The target is a HEAT repeat domain-containing protein.

Target sequence: MSIKEILKSKKKPKEIVELLAKKLKSDSKAIDEVIQCFENGTTAEKGNCMEAIEYVTKENPKFAKNCLDFVIAHINDKARRVKWEACRIIGNVAKNFPDKIKTVIPKLLENVNDESTVVRWSVAFALTEVAKCNAEMQKELIPEFKKIIERETNKGVKNIYLKYLKNVELRKRNKRNKFFNG

Starting minibinder sequence: MAEKTNFTKEEIEEAAEDIRSLIQNGFPEELFDSPLMKVVYKALKSKEPFVIIAADGSEIDVTPYL

Predicted structure:
């Protein structure tokens, strides 16, 4: 079945996403048809396309070489499901594309106050994964995380940032302990 | 069971697809904190038949989204 035939099928949304992901895994050139169908699709079809890409990049982050500019273009999409799936993909692949991912930080920060709690949660995942890439990104993002925590009302979203900051503090304590003991 | 809402059919169906995706990907239910997501999640996990009544009075069964 072609990508278009899968998207237009009467199958359940879960099956559609799984079939799209399977096709992308077996033939990376299928990404071109997925993008074309995304651009011409309904809101639901756009969501199914982006979710399928998220599934592939979750297992194989290097797949994003084929679609990273497309994903970046949709971080601030009008559709909330497209938006959170794009943010999830960024988090999945950040370590594999550190130079490109640095340019994405402003776009991610635009979503930290999104009305959708799921978007804010997906952004928190993406931003904390970006902060893990290197010390420069960590230094840039820690002040932003502190501001976000002050405003965030959802405990789940807040905990992503708090857990990241705790791990940074634990690493600092371990380095001080090694210095004094060594 | 039935629950009246002021949401459109489109809003209810979109939230049902959203929650289907979130459950499948292991997102914690505490993220379902909007009134729309709460009523849709309640309907999806109900052991009894449960319909959501949209703003126009139409009855929406969200179980096909699972």
């Amino acid at each position: 079945m072609s990508i278009k035939e899968i998207l237009k099928s009467k199958k359940k949304p879960k099956e559609i996403v799984e079939l799209l992901a399977k096709k992308l895994k077996s033939d990376s050139k299928a990404i071109d048809e997925v993008i074309q169908c995304f651009e011409n699709g309904t809101t639901a079809e756009k969501g199914n396309c982006m979710e399928a890409i998220e599934y592939v990049t979750k297992e194989n982050p290097k797949f994003a070489k084929n679609c990273l500019d497309f994903v970046i273009a949709h971080i601030n999409d009008k559709a909330r499901r497209v938006k959170w799936e794009a943010c999830r993909i960024i988090g999945n692949v950040a370590k594999n594309f550190p130079d490109k991912i640095k340019t994405v930080i402003p776009k991610l920060l635009e979503n930290v106050n999104d009305e959708s709690t799921v978007v804010r949660w997906s952004v928190a995942f993406a931003l904390t994964e970006v902060a893990k890439c290197n010390a420069e990104m960590q230094k840039e993002l820690i002040p932003e995380f502190k501001k976000i925590i002050e405003r965030e009302t959802n405990k789940g979203v807040k905990n992503i940032y708090l857990k990241y900051l705790k791990n940074v503090e634990l690493r600092k304590r371990n380095k001080r302990n090694k210095f004094f003991n060594g | 069971m039935a629950e009246k809402t002021n949401f459109t059919k489109e809003e209810i169906e979109e939230a049902a697809e959203d929650i289907r995706s979130l459950i499948q990907n292991g997102f914690p239910e505490e993220l379902f904190d909007s009134p729309l997501m709460k009523v849709v999640y309640k309907a999806l996990k109900s052991k009894e038949p449960f319909v959501i009544i949209a703003a126009d009075g139409s009855e929406i069964d969200v179980t096909p989204y699972l």

All structures and binding effects here are computed, not measured.

## Candidate 1: p.Glu14Lys

Glu14, in the binder's first helix, rests against the target's Arg80. The p.Glu14Lys variant's predicted affinity for the target decreases, so the starting design remains the best design so far. The variant has no reliable placement on the target, but a likely reason is that a positive side chain now faces a positive arginine.

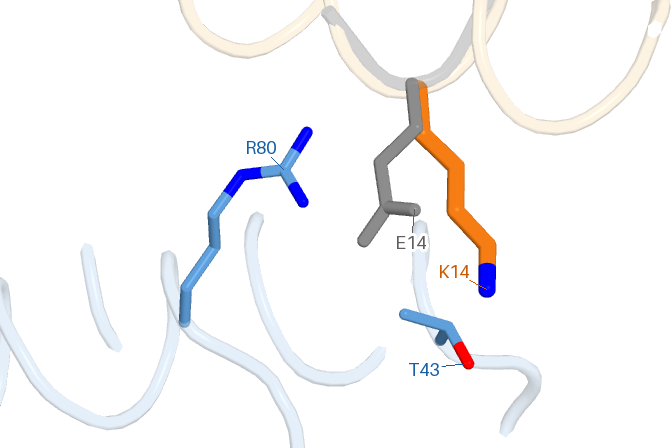
The p.Glu14Lys mutation near target Thr43 and Arg80, overlaid on the earlier pose, with the old side chain gray, the new one orange and target residues blue. In every panel, a dashed line is a polar contact in that particular model; only those that persist from model to model count as bonds in the text.

## Candidate 2: p.Glu17Phe and p.Asp18Tyr

On the same helix, Glu17 touches target Pro13 and forms a salt bridge with Arg81, though it also lies near the like-charged Glu51. Asp18 pairs with target Arg80 and leans on Trp84. When you put both aromatics into the binder, predicted affinity falls. The docking becomes uncertain. Removing the acidic partners of these arginines is a plausible cause, though neither mutation can be singled out.

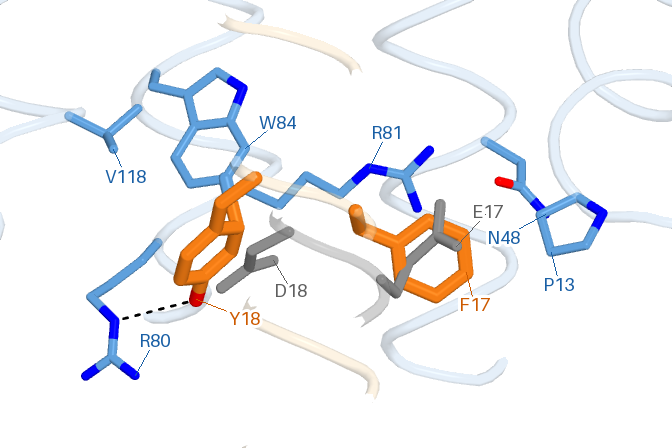
The p.Glu17Phe and p.Asp18Tyr mutations with target Pro13, Arg80, Arg81 and Trp84.

## Candidate 3: p.Glu30Asp

Glu30, in the loop after the first helix, only grazes target Asn154. Modelling p.Glu30Asp suggests essentially unchanged binding, and the mutation is not kept. Asp30 hydrogen-bonds to Asn154 through backbone, but shortening an acid at the rim of the interface seems to matter little.

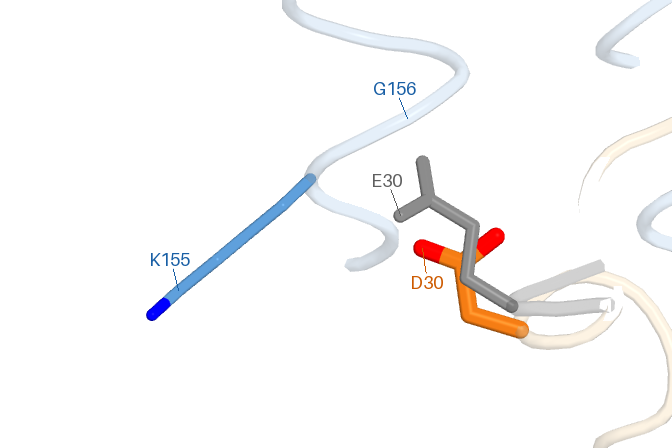
The p.Glu30Asp mutation beside target Lys155 and Gly156.

## Candidate 4: p.Gln24Lys

Gln24, late in the first helix, lies against target Lys14 and hydrogen-bonds to Tyr55. The p.Gln24Lys variant's predicted affinity is roughly maintained, and glutamine stays. The lysine forms salt bridges with target Glu51 and Glu54, while binder Leu22 picks up a contact with Trp121. Those gains may be offset by the loss of the glutamine's contacts and by repulsion from the target's nearby Lys58.

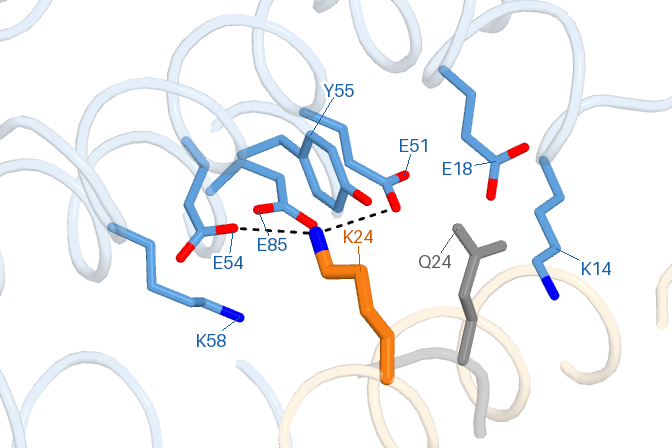
The p.Gln24Lys mutation among target Lys14, Glu51, Glu54, Tyr55 and Lys58.

## Candidate 5: p.Leu31Lys

Leu31 reaches from the binder's loop to the target's Trp121, as do its neighbours Phe27 and Pro28. With p.Leu31Lys in the binder, computed affinity falls. No dependable binding arrangement emerges. Leucine presumably fits this nonpolar patch well, whereas lysine changes the shape and brings a charge that is costly to shield from water.

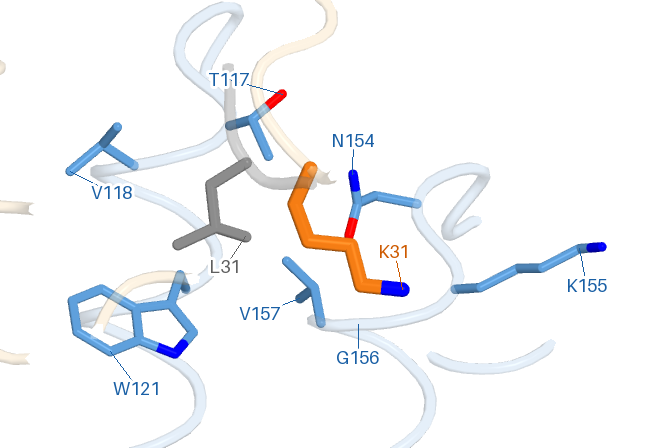
The p.Leu31Lys mutation near target Val118, Trp121 and Asn154.

## Candidate 6: p.Glu14Lys and p.Leu31Ile

This candidate replaces both Glu14, next to target Arg80, and Leu31, on target Trp121. The prediction suggests poorer binding, with the binder's position unresolved. Since p.Glu14Lys is already unfavorable alone, it could account for the result, and we learn little about isoleucine.

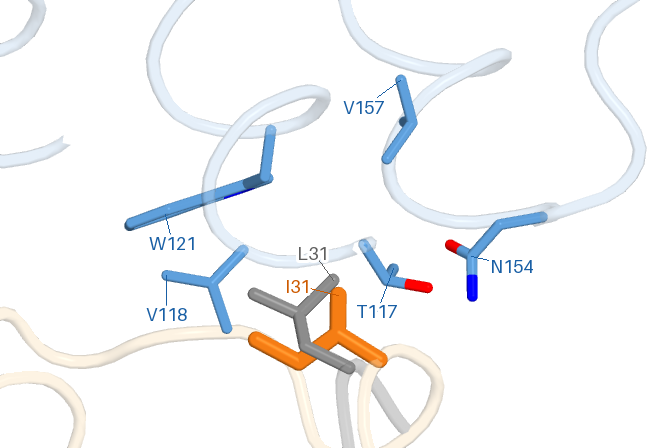
The p.Leu31Ile mutation near target Thr117, Val118 and Trp121.

## Candidate 7: p.Ile23Arg

Ile23 belongs to the first helix but makes no consistent contact with the target. The p.Ile23Arg variant's predicted affinity stays about level, so the starting design still stands. The arginine finds no lasting partner on the target either, which probably explains why so different a side chain is tolerated.

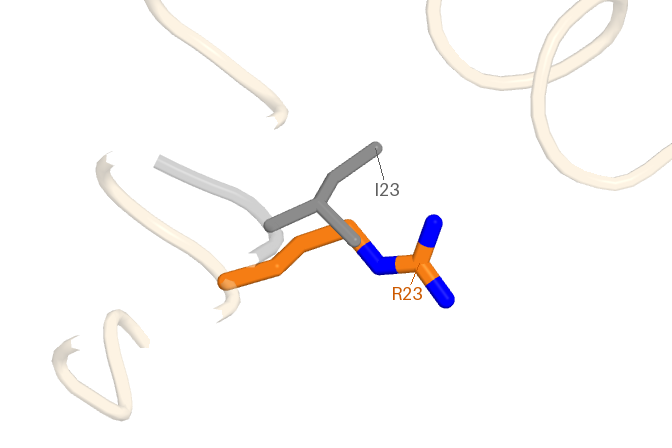
The p.Ile23Arg mutation, with no target residue close enough to draw.

## Candidate 8: p.Arg20Trp and p.Glu30Leu

Binder Arg20 lies along target Pro13 and Lys14 and forms a salt bridge with Glu51, despite having Arg81 close by. Glu30 just brushes target Asn154. When both mutations go in, predicted affinity falls, and the complex cannot be modelled with confidence. I suspect the loss of Arg20, since tryptophan cannot replace its charge pairing, but the leucine may contribute too.

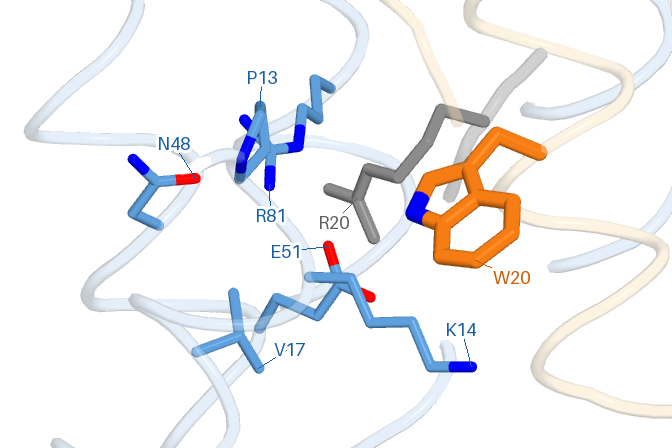
The p.Arg20Trp mutation among target Pro13, Lys14, Glu51 and Arg81.

## Candidate 9: p.Ala15Gly

Ala15, in the first helix, makes only glancing contact with target Arg80. Modelling p.Ala15Gly suggests much better binding, and this becomes the best design so far. Gly15 remains just as marginal to Arg80, while binder Glu17 stops packing against Arg81 and binder Asp33 loses its hydrogen bond to Asn154. The contacts do not explain the gain. Glycine usually destabilizes a helix, but removing the methyl group might let this one settle differently.

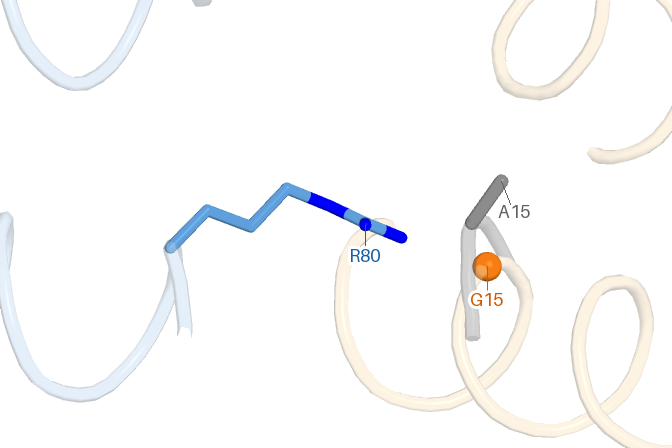
The p.Ala15Gly mutation beside target Arg80.

## Candidate 10: p.Gln24Phe

In the Gly15 design, Gln24 still rests on target Lys14. The p.Gln24Phe variant's predicted affinity decreases sharply. Yet the ring contacts both Lys14 and Tyr55, and binder Asn25 gains a contact with target Arg88, so added packing is no guarantee. Given that lysine was tolerated earlier, this charged surroundings may suit a long, flexible, polar side chain better than a rigid ring.

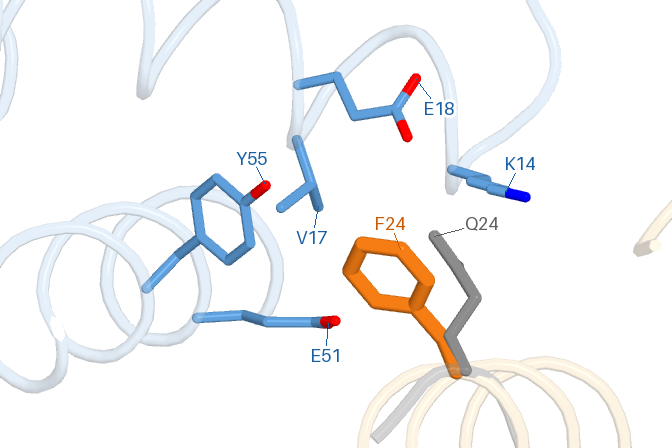
The p.Gln24Phe mutation among target Lys14, Glu18, Glu51 and Tyr55.

## Candidate 11: p.Ile23Arg and p.Phe50Arg

Neither Ile23 in the first helix nor Phe50 in a later loop contacts the target consistently. When you put both arginines into the Gly15 design, predicted affinity rises, making this the best design so far. Neither arginine engages the target steadily, but binder Gln24 gains a hydrogen bond to target Glu18, so the effect is probably indirect. The earlier neutrality of p.Ile23Arg hints at a role for p.Phe50Arg, but that test lacked Gly15 and Arg50 is never tried alone.

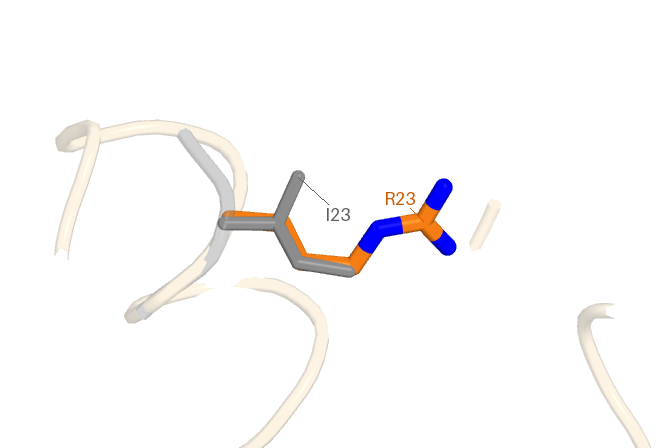
The p.Ile23Arg mutation of this pair, with no target residue within drawing range.

## Candidate 12: p.Asp18Tyr and p.Leu31Ile

The design now carries Gly15, Arg23 and Arg50. Its Asp18 still pairs with target Arg80 beside Trp84, and Leu31 still sits on Trp121. The calculation for this double mutant suggests far poorer binding, with no trustworthy docking. Tyrosine cannot keep the salt bridge, and isoleucine's different branching may fit the tryptophan less well, but their effects cannot be separated.

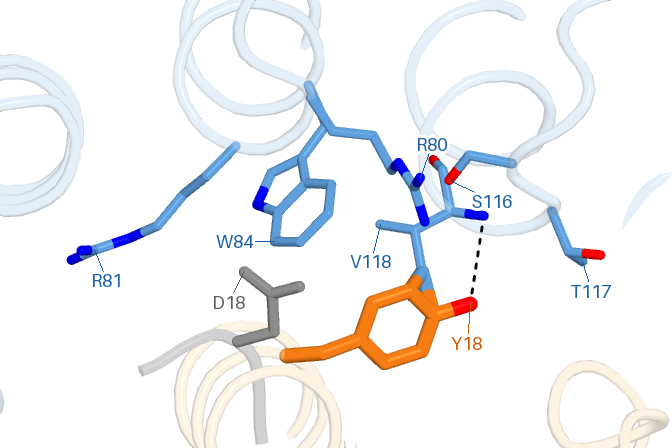
The p.Asp18Tyr mutation near target Arg80, Arg81 and Trp84.

## Candidate 13: p.Ser21His and p.Gln24Asp

Binder Ser21 hydrogen-bonds to target Glu51 and Glu85, while Gln24, a helical turn away, touches Lys14 and hydrogen-bonds to Glu18. This variant's predicted affinity decreases greatly, and its placement is uncertain. Histidine may be too bulky for the serine's niche, and aspartate puts a short, negative side chain near the target's glutamates. Either could be responsible.

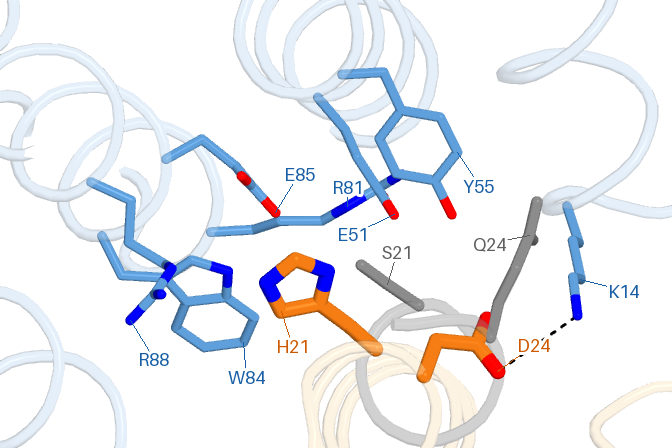
The p.Ser21His and p.Gln24Asp mutations among target Lys14, Glu51, Tyr55 and Glu85.

## Candidate 14: p.Asp18Met

Here Asp18, the partner of target Arg80 and neighbour of Trp84, changes on its own. With p.Asp18Met in the binder, computed affinity falls steeply. Methionine keeps the Trp84 contact but loses the salt bridge. Binder Arg20 also lets go of target Pro13, and Gln24 loses its hydrogen bond to Glu18. The aspartate therefore seems to anchor the helix in a way that nonpolar contact cannot replace.

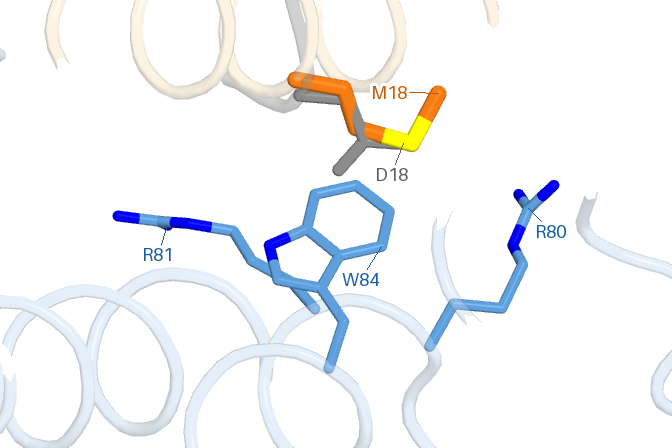
The p.Asp18Met mutation with target Arg80, Arg81 and Trp84.

## Candidate 15: p.Asp18Glu and p.Asp33Gly

This pair lengthens Asp18, opposite target Arg80, and removes the side chain of Asp33, a loop residue that touches and hydrogen-bonds to target Thr117. Modelling suggests much poorer binding and yields no convincing complex. Glutamate preserves the charge, so its extra reach may be a problem, but the glycine could equally do the damage by releasing Thr117 and loosening the loop.

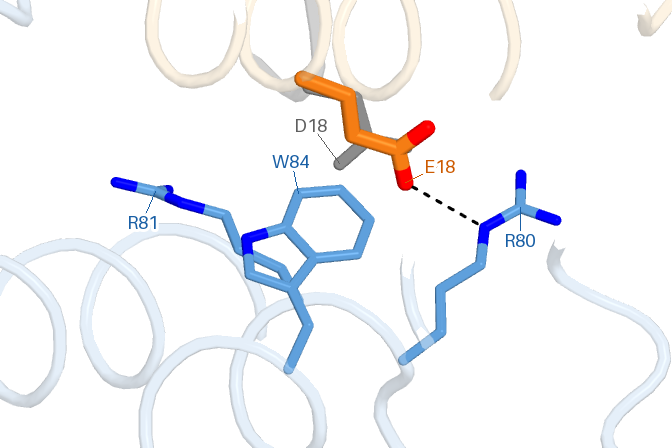
The p.Asp18Glu mutation with target Arg80, Arg81 and Trp84.

## Candidate 16: p.Met37Leu

Met37, in the binder's second helix, lightly touches target Trp84 and Val118. The p.Met37Leu variant's predicted affinity decreases, and methionine is retained. Leucine still grazes Val118 but no longer reaches Trp84, and binder Gln24 loses its hydrogen bond to target Glu18. The shorter, branched side chain may slightly alter how the binder sits.

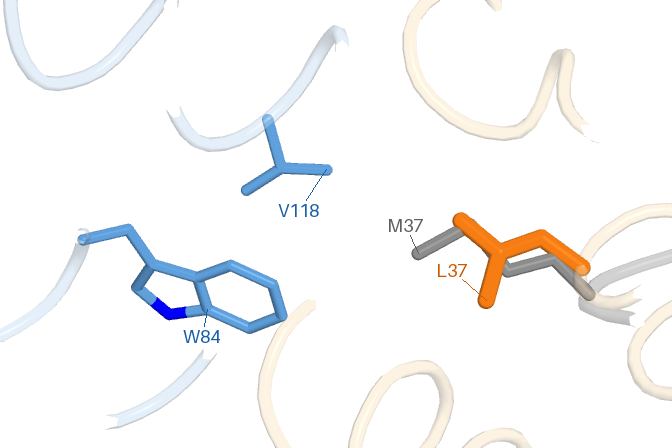
The p.Met37Leu mutation near target Trp84 and Val118.

## What the predictions favor

The best design overall is candidate 11, which carries p.Ala15Gly, p.Ile23Arg and p.Phe50Arg. It has a confidently modelled interface and is predicted to bind far better than the starting design.

Final sequence: MAEKTNFTKEEIEEGAEDIRSLRQNGFPEELFDSPLMKVVYKALKSKEPRVIIAADGSEIDVTPYL

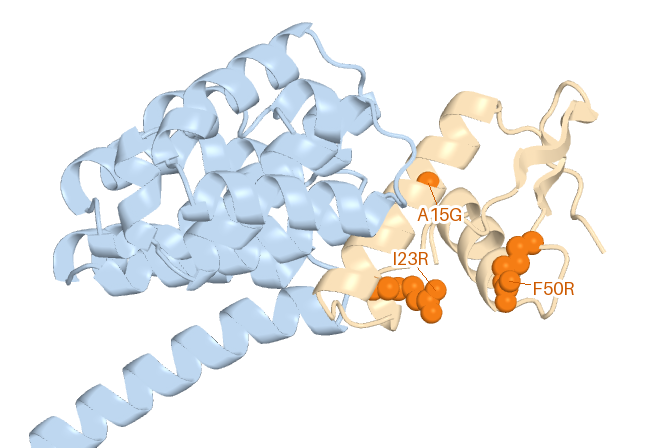
The final complex, with the target pale blue, the binder pale orange and the side chains that differ from the start as orange spheres.

The predictions favor a first helix that matches the target's charges. The clearest case is binder Asp18, a short acid against Arg80 and Trp84. Binder Arg20 pairs with Glu51, the small Ser21 hydrogen-bonds to Glu51 and Glu85, and Asn25 to Glu51 and Lys58. Position 24 appears to need a long polar side chain, with glutamine reaching target Lys14 and Glu18.

Alongside this polar network, the models favor nonpolar cover: binder Leu22 on Trp84 and Val118, and Phe27, Pro28 and Leu31 around Trp121, with Met37 at the edge. Binder Asp33 holds target Thr117, and Tyr65 rests on Pro13. Several of these roles rest on modelled contacts without an isolating mutation.

The predictions argue against lysine at binder positions 14 and 31, phenylalanine at 24, leucine at 37 and giving up Asp18. They favor leaving the main contacts intact and changing residues at or beyond the margin of the interface, with glycine at 15 and the arginine pair at 23 and 50, although why these help remains uncertain.